# Reworking a Minibinder Against ATP Synthase Subunit Delta

The target was ATP synthase subunit delta, part of the enzyme that makes most of a cell's ATP; the sequence shown may be only one domain of it. The binder was a 63-residue minibinder, with two helices facing the target. Nothing described here was made or tested in a laboratory: structures and binding effects alike are computed predictions.

Target sequence: MAQAITLARPYARAAFELAQASGALAAWSQALAFAAVVAKDPRVAGLGNDPRVLTSQLVALHLPQGMGSDTPFAKFLGELAEHRRMALLPEVADLFETYKRESESQLLVKVTSAMALDAAQAEQLKTSLKRRFKREIELETQVDASLLGGVVIDTGSEVIDGSVRGRLARLSSALTA

Starting binder sequence: MRESGGERERNRERAIRLRILIPILEFLIREIRNSGSDDDLENVFIPLYESQIRVAEEELRRL

A model of the two together, with the target as the first chain:
């Protein structure tokens, strides 16, 4: 039995390439998010395997309101429906977001703080990181009380240690040198 | 007996940790300001440390 992510990957790559080529990444992102929610409904999942249900009916069920059946997204859904793979839509959507994030040059920055950051602090940090790395920043924040105090910033390629422990250790080394 | 003796012990240890932490954070703020650094990221640490001092002070009042 193949894993759902393995089967979803070629569809997500195709969706991403189509969306990118047409400059419609945001529109496809929203449409895929909607379709994924619909696909998770158990009543809809049952319909996806029913041989009496037309491909056009499956597509219509997963289309966001206001999107026509002649759009590229509707045709993409048609391809999934023809192979009875609408259940892959949640995995397709997750993979699409990964590709979209990478293509927008977003840098995922993990911030570990001794205490919770409020929204203003997170935005201030994001602005400083954006200026320093010249990329859009996505913050993933978490709290680790074992840090004593301060924050640690991990960009994937660089760790910037603003924790109490780290800064005191650097100061201690400078004094004994 | 002491139904919450474990909780009181943890609160005492937390209070001691916070009383030590606050002057350390104040010292680090002063060190950054005295260094004269123009590094935007270093200057972002100052308001973060200040926020953690305020949270620690508020928590001490509750303990």
């Amino acid at each position: 039995m193949a894993q759902a992510i393995t089967l979803a990957r070629p569809y997500a790559r195709a969706a991403f390439e189509l969306a990118q080529a047409s400059g419609a990444l945001a529109a496809w992102s929203q449409a895929l998010a909607f379709a994924a929610v619909v696909a998770k409904d158990p009543r809809v999942a049952g319909l996806g395997n029913d041989p009496r249900v037309l491909t056009s009916q499956l597509v219509a069920l997963h289309l966001p309101q206001g999107m026509g059946s002649d759009t590229p997204f509707a045709k993409f859904l048609g391809e999934l429906a023809e192979h009875r793979r609408m259940a892959l839509l949640p995995e397709v959507a997750d993979l699409f977001e990964t590709y979209k994030r990478e293509s927008e040059s977003q840098l995922l920055v993990k911030v570990t703080s001794a205490m919770a950051l409020d929204a203003a602090q997170a935005e201030q940090l994001k602005t400083s990181l954006k200026r320093r790395f010249k990329r859009e920043i996505e913050l993933e924040t978490q709290v680790d009380a074992s840090l004593l105090g301060g924050v640690v910033i991990d960009t994937g390629s660089e760790v910037i240690d603003g924790s109490v422990r780290g800064r005191l250790a650097r100061l201690s080394s400078a004094l004994t040198a | 007996m002491r139904e919450s003796g474990g909780e009181r012990e943890r609160n005492r240890e937390r209070a001691i940790r916070l009383r030590i932490l606050i002057p350390i954070l104040e010292f680090l703020i002063r060190e950054i300001r005295n260094s004269g650094s123009d590094d935007d990221l270093e200057n972002v640490f100052i308001p973060l440390y200040e926020s953690q001092i305020r949270v620690a002070e508020e928590e001490l009042r509750r303990l």

The target site combined a helix carrying Gln121, Leu125 and Arg132, a second helix carrying Val164 and Arg167, strands presenting Val151, Ile153 and Ile160, and loops around Met115 and Gly150. It was therefore greasy in the middle and positively charged in places. In the starting model, the binder's helix 1 laid Ile24, Phe27, Leu28 and Ile32 along the target's Val164, Arg167 and Leu171. Its helix 2 set Phe45 among the strand residues, while Asp39 and Glu42 formed salt bridges with the target's Arg132 and Arg167. Each step below was compared with the current lead, the best design so far.

1. Carrying N34R/V44Y, the binder was predicted to form a stronger interaction with the target than the starting design did, and it became the current lead. Binder residue 34, in helix 1, had no lasting target contact before or after. In helix 2, Val44 had only grazed the target's Leu125 and Ser128; Tyr44 lay against Gln124 and Leu125 and hydrogen-bonded to the backbone of Gln121. The larger, partly polar side chain probably suited this mixed surface, though the mutations were not separated.

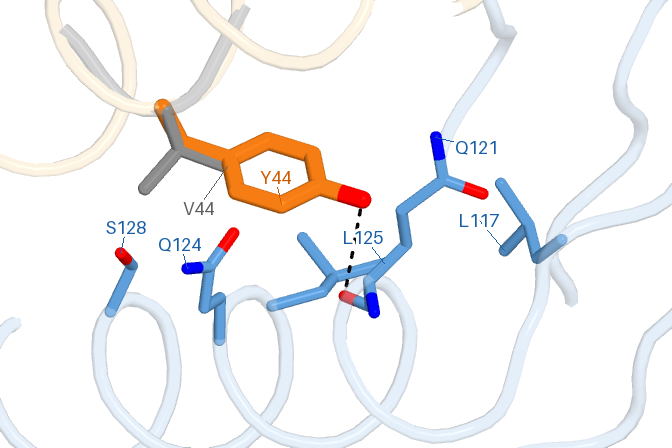
Close-up of V44Y, with the old side chain in gray, the new one in orange and target residues, including Gln121, Gln124 and Leu125, in blue. The close-ups each come from a single predicted structure, whose polar contacts are dashed; only those that persist from model to model count as bonds in the text.

2. Under I24L/Y49E, the predicted affinity of the binder moved sharply downward, so the current lead stayed. Ile24, in helix 1, had rested on the target's Val164 and Leu168. Tyr49, in helix 2, had covered Gly150 and hydrogen-bonded to the backbone of Gly162. The mutant's model was too uncertain for its new contacts to be read. Glutamate's loss of aromatic surface may have contributed, but the pair cannot be untangled.

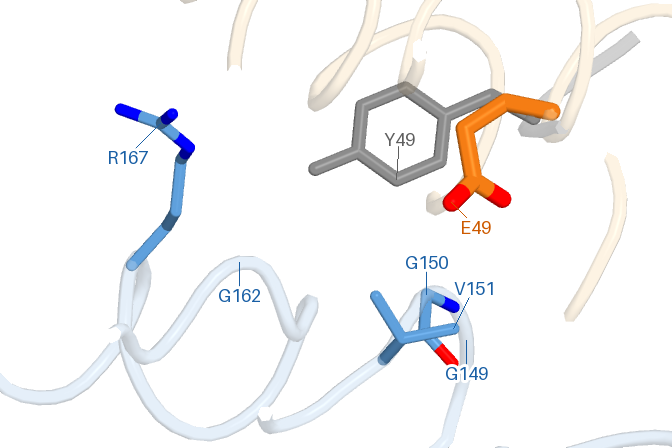
Close-up of Y49E beside the target's Gly150, Gly162 and Arg167.

3. L28F on the target: a probable improvement, and the mutation was carried forward. In helix 1, Leu28 had touched the target's Val164 and Arg167; Phe28 reached Arg167 and Leu168. Binder Tyr49 also gained a hydrogen bond to Arg167, while Phe27 and Ile32 gave up contacts. As the only mutation made, L28F owned the result, and the broader aromatic ring was a plausible reason.

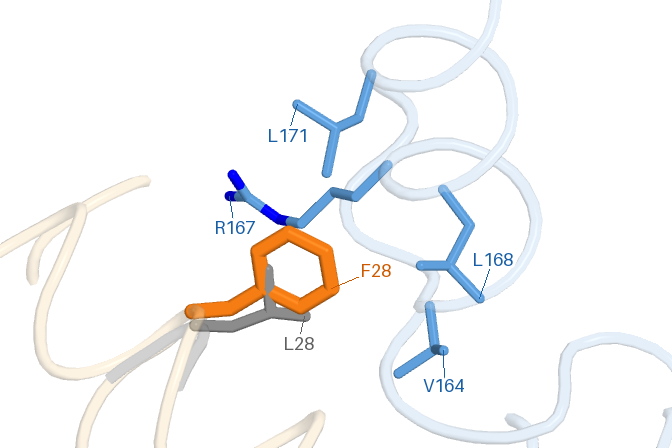
Close-up of L28F near the target's Val164, Arg167 and Leu168.

4. Against the current lead, L25Y/D40Q was predicted to leave a poorer binder, and it was set aside. Tyr25, in helix 1, kept Leu25's contact with the target's Val164 and added Gly149. At the start of helix 2, Asp40 had formed a salt bridge with Arg131 and touched Ser128; Gln40 merely lay against Arg131. Losing a negative charge beside an arginine could explain the decline, although L25Y may have shared in it.

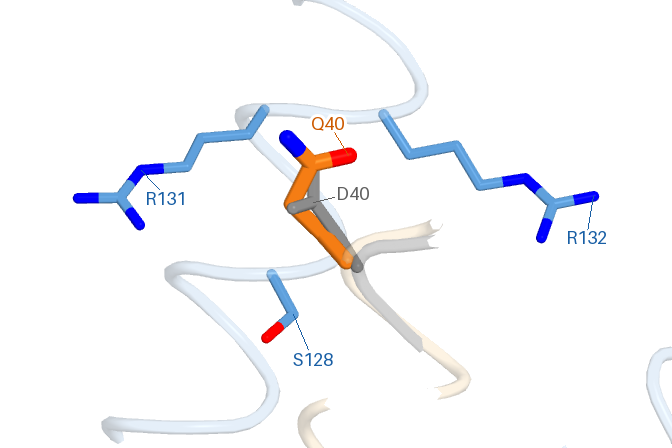
Close-up of D40Q near the target's Ser128 and Arg131.

5. According to the prediction, Y49L made the binder worse at holding the target, and the current lead was retained. Tyr49 had covered Gly150 and hydrogen-bonded to both Arg167 and the backbone of Gly162. Leu49 made only glancing contact with Gly149, Gly150 and Val164. This mutation stood alone, so the loss belonged to it: leucine is greasy but cannot form a side-chain hydrogen bond.

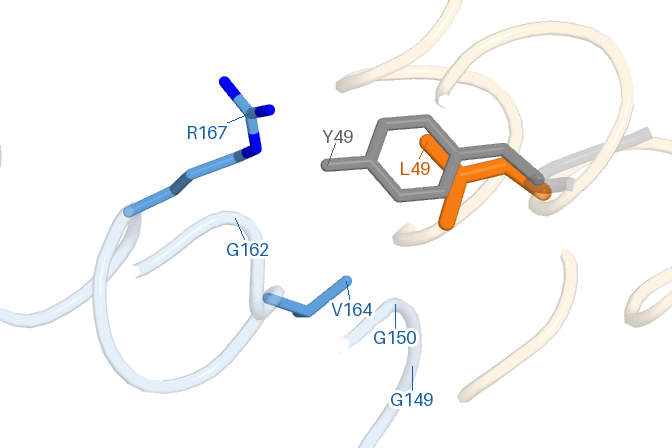
Close-up of Y49L near the target's Gly150, Gly162 and Arg167.

6. The binder with F28W/L41Y was predicted to underperform the current lead by a wide margin, and was dropped. Phe28 had sat against the target's Arg167 and Leu168, and Leu41, early in helix 2, against Leu129, Arg132 and Ile160. The new model gave no trustworthy placement for either replacement. Both side chains grew, so crowding is possible, but the contacts cannot confirm it or divide the blame.

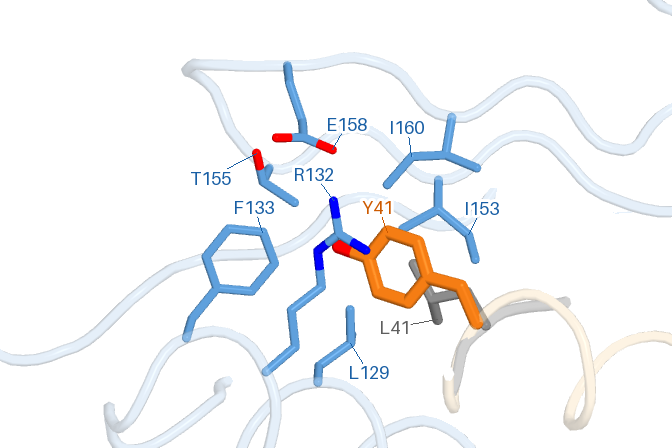
Close-up of L41Y near the target's Leu129, Arg132 and Ile160.

7. Carrying P47Q/Q52E, the binder was predicted to form a much stronger interaction with the target than the current lead did, and it took over that role. Both positions lie in helix 2. Pro47 had no stable target contact, and Gln47 only brushed Gln124. Glu52 kept Gln52's contact with Met115 and its hydrogen bond to the backbone of Gly150, and added contact with Gly149. Contacts changed little for so large a gain. Proline fits poorly inside helices, so its removal may have helped the binder's own fold.

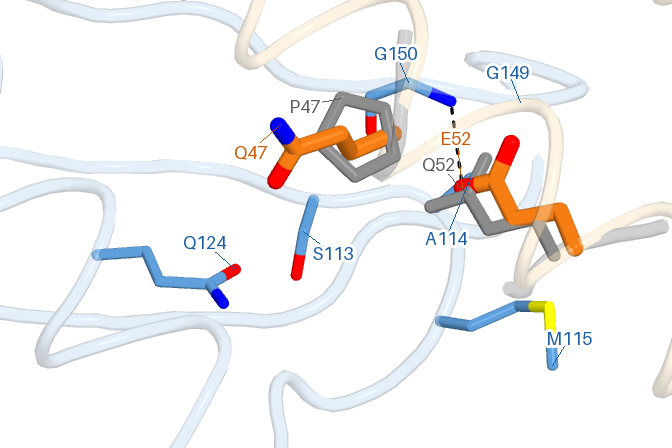
Close-up of P47Q and Q52E near the target's Met115, Gln124 and Gly150.

8. Under F28L/Y44M, the predicted affinity of the binder moved far downward, and the current lead stood. Leu28 exchanged Phe28's contact with the target's Leu168 for one with Val164, keeping Arg167. Met44 still touched Gln124 and Leu125 but lost Tyr44's contact with Gln121 and the hydrogen bond to that residue's backbone. Both mutations removed an aromatic ring, a possible common cause, but their shares are unknown.

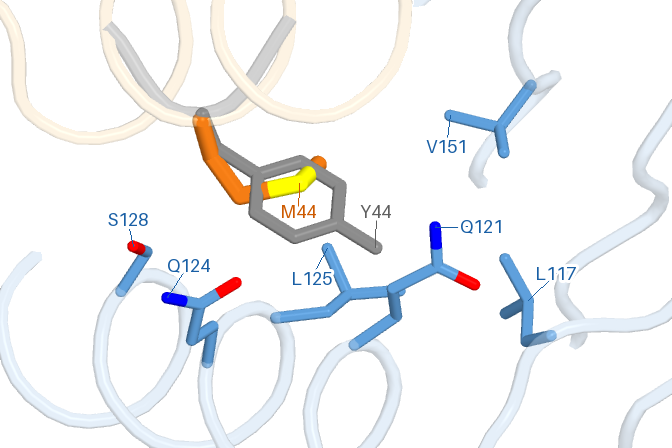
Close-up of Y44M near the target's Gln121, Gln124 and Leu125.

9. F28L/S51A on the target: a probable impairment, so neither mutation was kept. Leu28 again traded the target's Leu168 for Val164. In helix 2, Ser51 had hydrogen-bonded to Gln121, whereas Ala51 could only skim it. Alanine has no polar side-chain group to replace that bond, so both changes may have cost something.

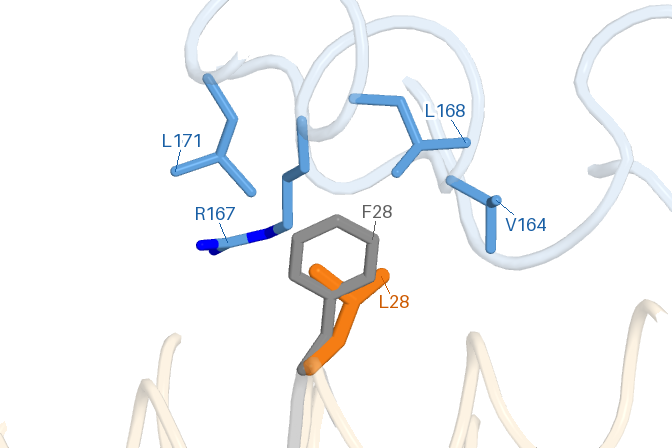
Close-up of F28L near the target's Val164, Arg167 and Leu168.

10. Against the current lead, Y44H/L48I was predicted to leave a poorer binder, and it was not adopted. His44 kept contact with the target's Gln124 and hydrogen-bonded to Ser128, but lost Tyr44's contacts with Gln121 and Leu125. One helical turn along, Ile48 held on to Val151 and lost Gly150. The smaller ring at position 44 perhaps covered less of the surface, yet either mutation could have been responsible.

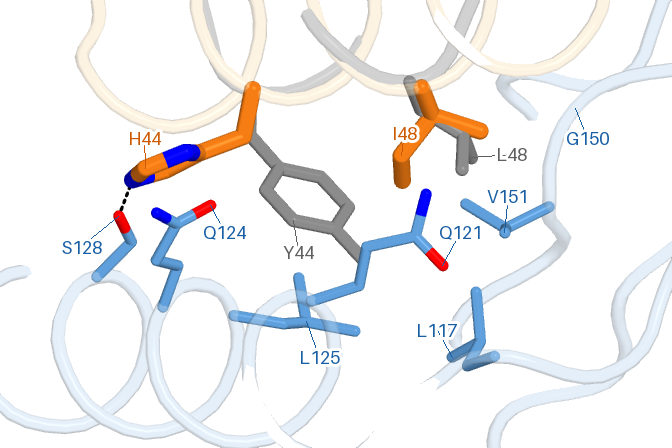
Close-up of Y44H and L48I near the target's Gln124, Ser128 and Val151.

11. According to the prediction, L25H/E26K made the binder better at holding the target, and it became the current lead. His25, in helix 1, kept Leu25's contact with the target's Val164, while position 26 had no stable contact before or after. Elsewhere, Ile24 regained Leu168 and Leu48 reached Leu117. These small shifts do not clearly explain the gain, nor show which mutation produced it.

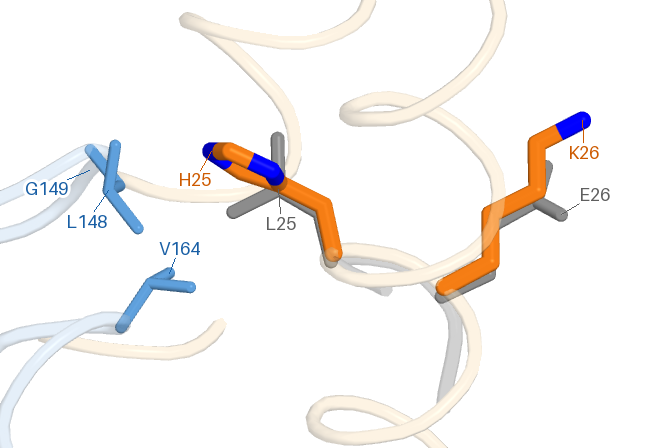
Close-up of L25H and E26K near the target's Gly149 and Val164.

12. The binder with Y44I/Q47P was predicted to fall far short of the current lead, which remained in place. Ile44 still lay against the target's Gln124 and Leu125 but lost the contact with Gln121 and the hydrogen bond to its backbone. Pro47 gave up Gln47's faint touch on Gln124. Returning proline to helix 2 may have strained the helix, though this pair alone could not prove it.

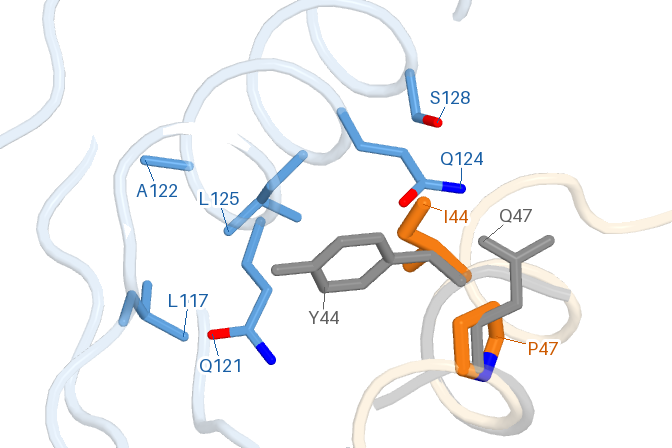
Close-up of Y44I and Q47P near the target's Gln121, Gln124 and Leu125.

13. Carrying Y44A/E52D, the binder was predicted to form a much weaker interaction with the target than the current lead did, and it was rejected. Ala44 barely reached Ser128, abandoning Gln121, Gln124 and Leu125. Asp52, one carbon shorter than Glu52, kept Met115 and the hydrogen bond to the backbone of Gly150 but lost Gly149. The bare surface left by alanine was a likely contributor, not an isolated cause.

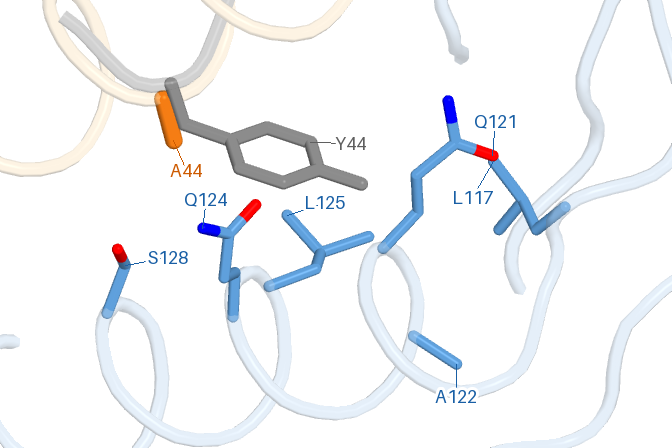
Close-up of Y44A near the target's Gln121, Gln124 and Leu125.

14. Under D39H/F45A, the predicted affinity of the binder moved downward, and the current lead was kept. Asp39, in the loop before helix 2, had formed a salt bridge with Arg132; His39 scarcely met it. Phe45 had filled a patch formed by Val151, Ile153, Ile160 and Gly162, whereas Ala45 only grazed Arg167. Lost charge pairing and lost greasy surface both offer reasonable explanations.

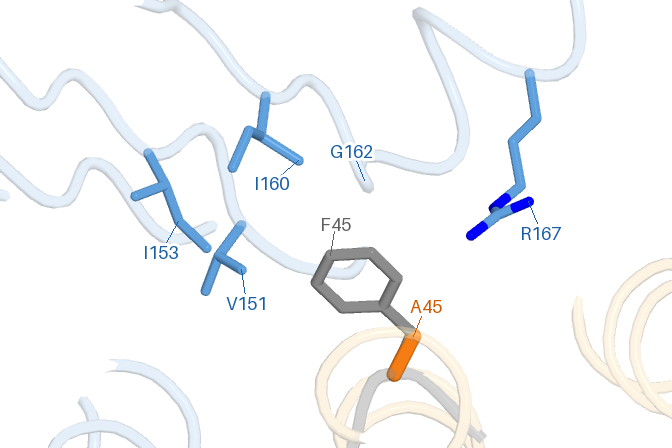
Close-up of F45A near the target's Val151, Ile153 and Ile160.

15. Y44I on the target: a probable wash, leaving the current lead unchanged. Ile44 kept contact with Gln124 but lost Gln121, Leu125 and the hydrogen bond to the backbone of Gln121. Isoleucine's greasy bulk may have compensated. Since this mutation alone cost little, the heavy loss with Y44I/Q47P pointed to the proline, alone or in combination.

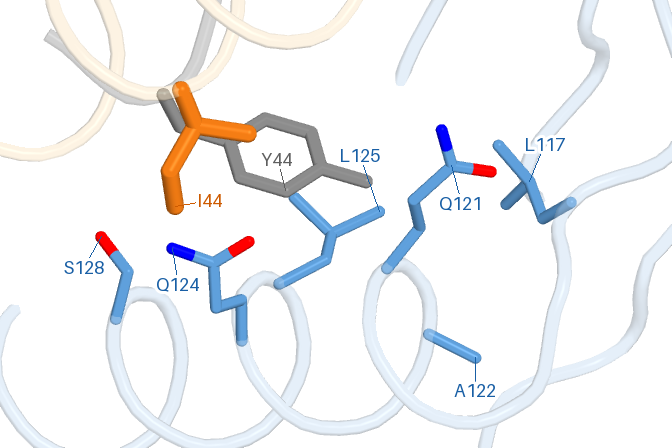
Close-up of Y44I near the target's Gln121, Gln124 and Leu125.

16. Against the current lead, E42Q was predicted to leave an essentially unchanged binder, so Glu42 stayed. Its salt bridge with the target's Arg167, made from helix 2, gave way to a hydrogen bond from Gln42 to the same arginine. The retained polar contact may explain why removing the charge mattered so little.

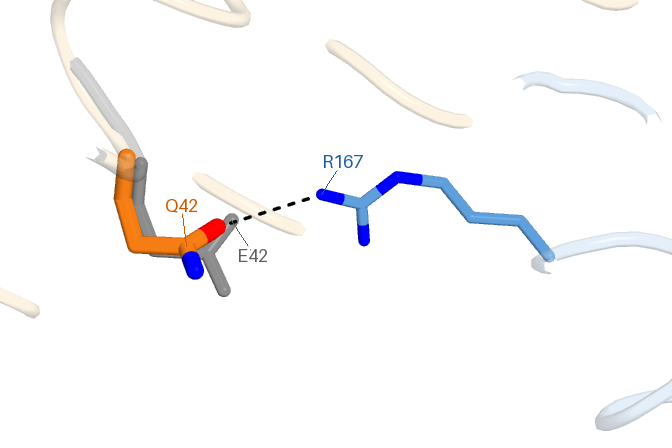
Close-up of E42Q beside the target's Arg167.

The best design overall was the lead established by L25H/E26K, which also carried N34R, V44Y, L28F, P47Q and Q52E. It was predicted to bind far better than the starting design, through a confidently modelled interface.

Final binder sequence: MRESGGERERNRERAIRLRILIPIHKFFIREIRRSGSDDDLENYFIQLYESEIRVAEEELRRL

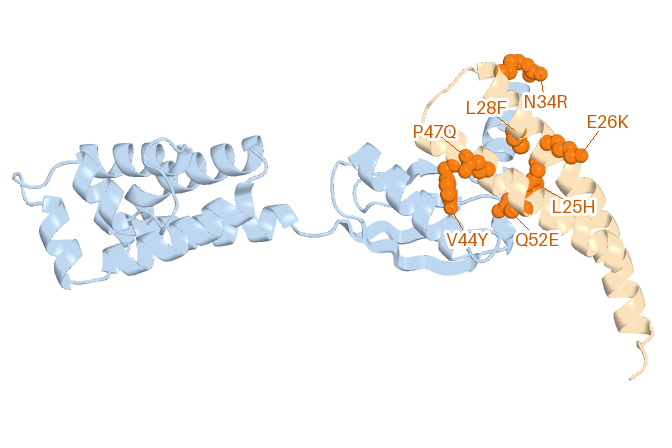
The whole final complex, with the target in pale blue, the binder in pale orange and the side chains that differ from the start as orange spheres.

What does this target want from a binder? On helix 1, the predictions favor phenylalanine at position 28, against Arg167 and Leu168: it beat leucine when tested alone, while tryptophan appeared only in a failed pair. Histidine at 25 was acceptable alongside E26K, but its own value is unproven.

On helix 2, Tyr49 has the clearest support. It combines an aromatic ring with hydrogen bonds near Gly162 and Arg167, and neither leucine alone nor glutamate in a pair replaced it. Position 44 needs reach over Gln124; tyrosine and isoleucine were predicted to be about equal, whereas alanine, methionine and histidine appeared only in losing pairs. Phe45 and Leu41 appear suited to the greasy strand region, and Glu52 to the Met115 and Gly150 loops, though no single mutation tested them.

Acids at 39 and 40 match Arg132 and Arg131, with support only from paired mutations. At 42, facing Arg167, glutamine did as well as glutamate, so a polar partner may suffice there. The predictions advise against proline at 47, shrinking the large contact residues, and assuming that every lost hydrogen bond or charge must be costly.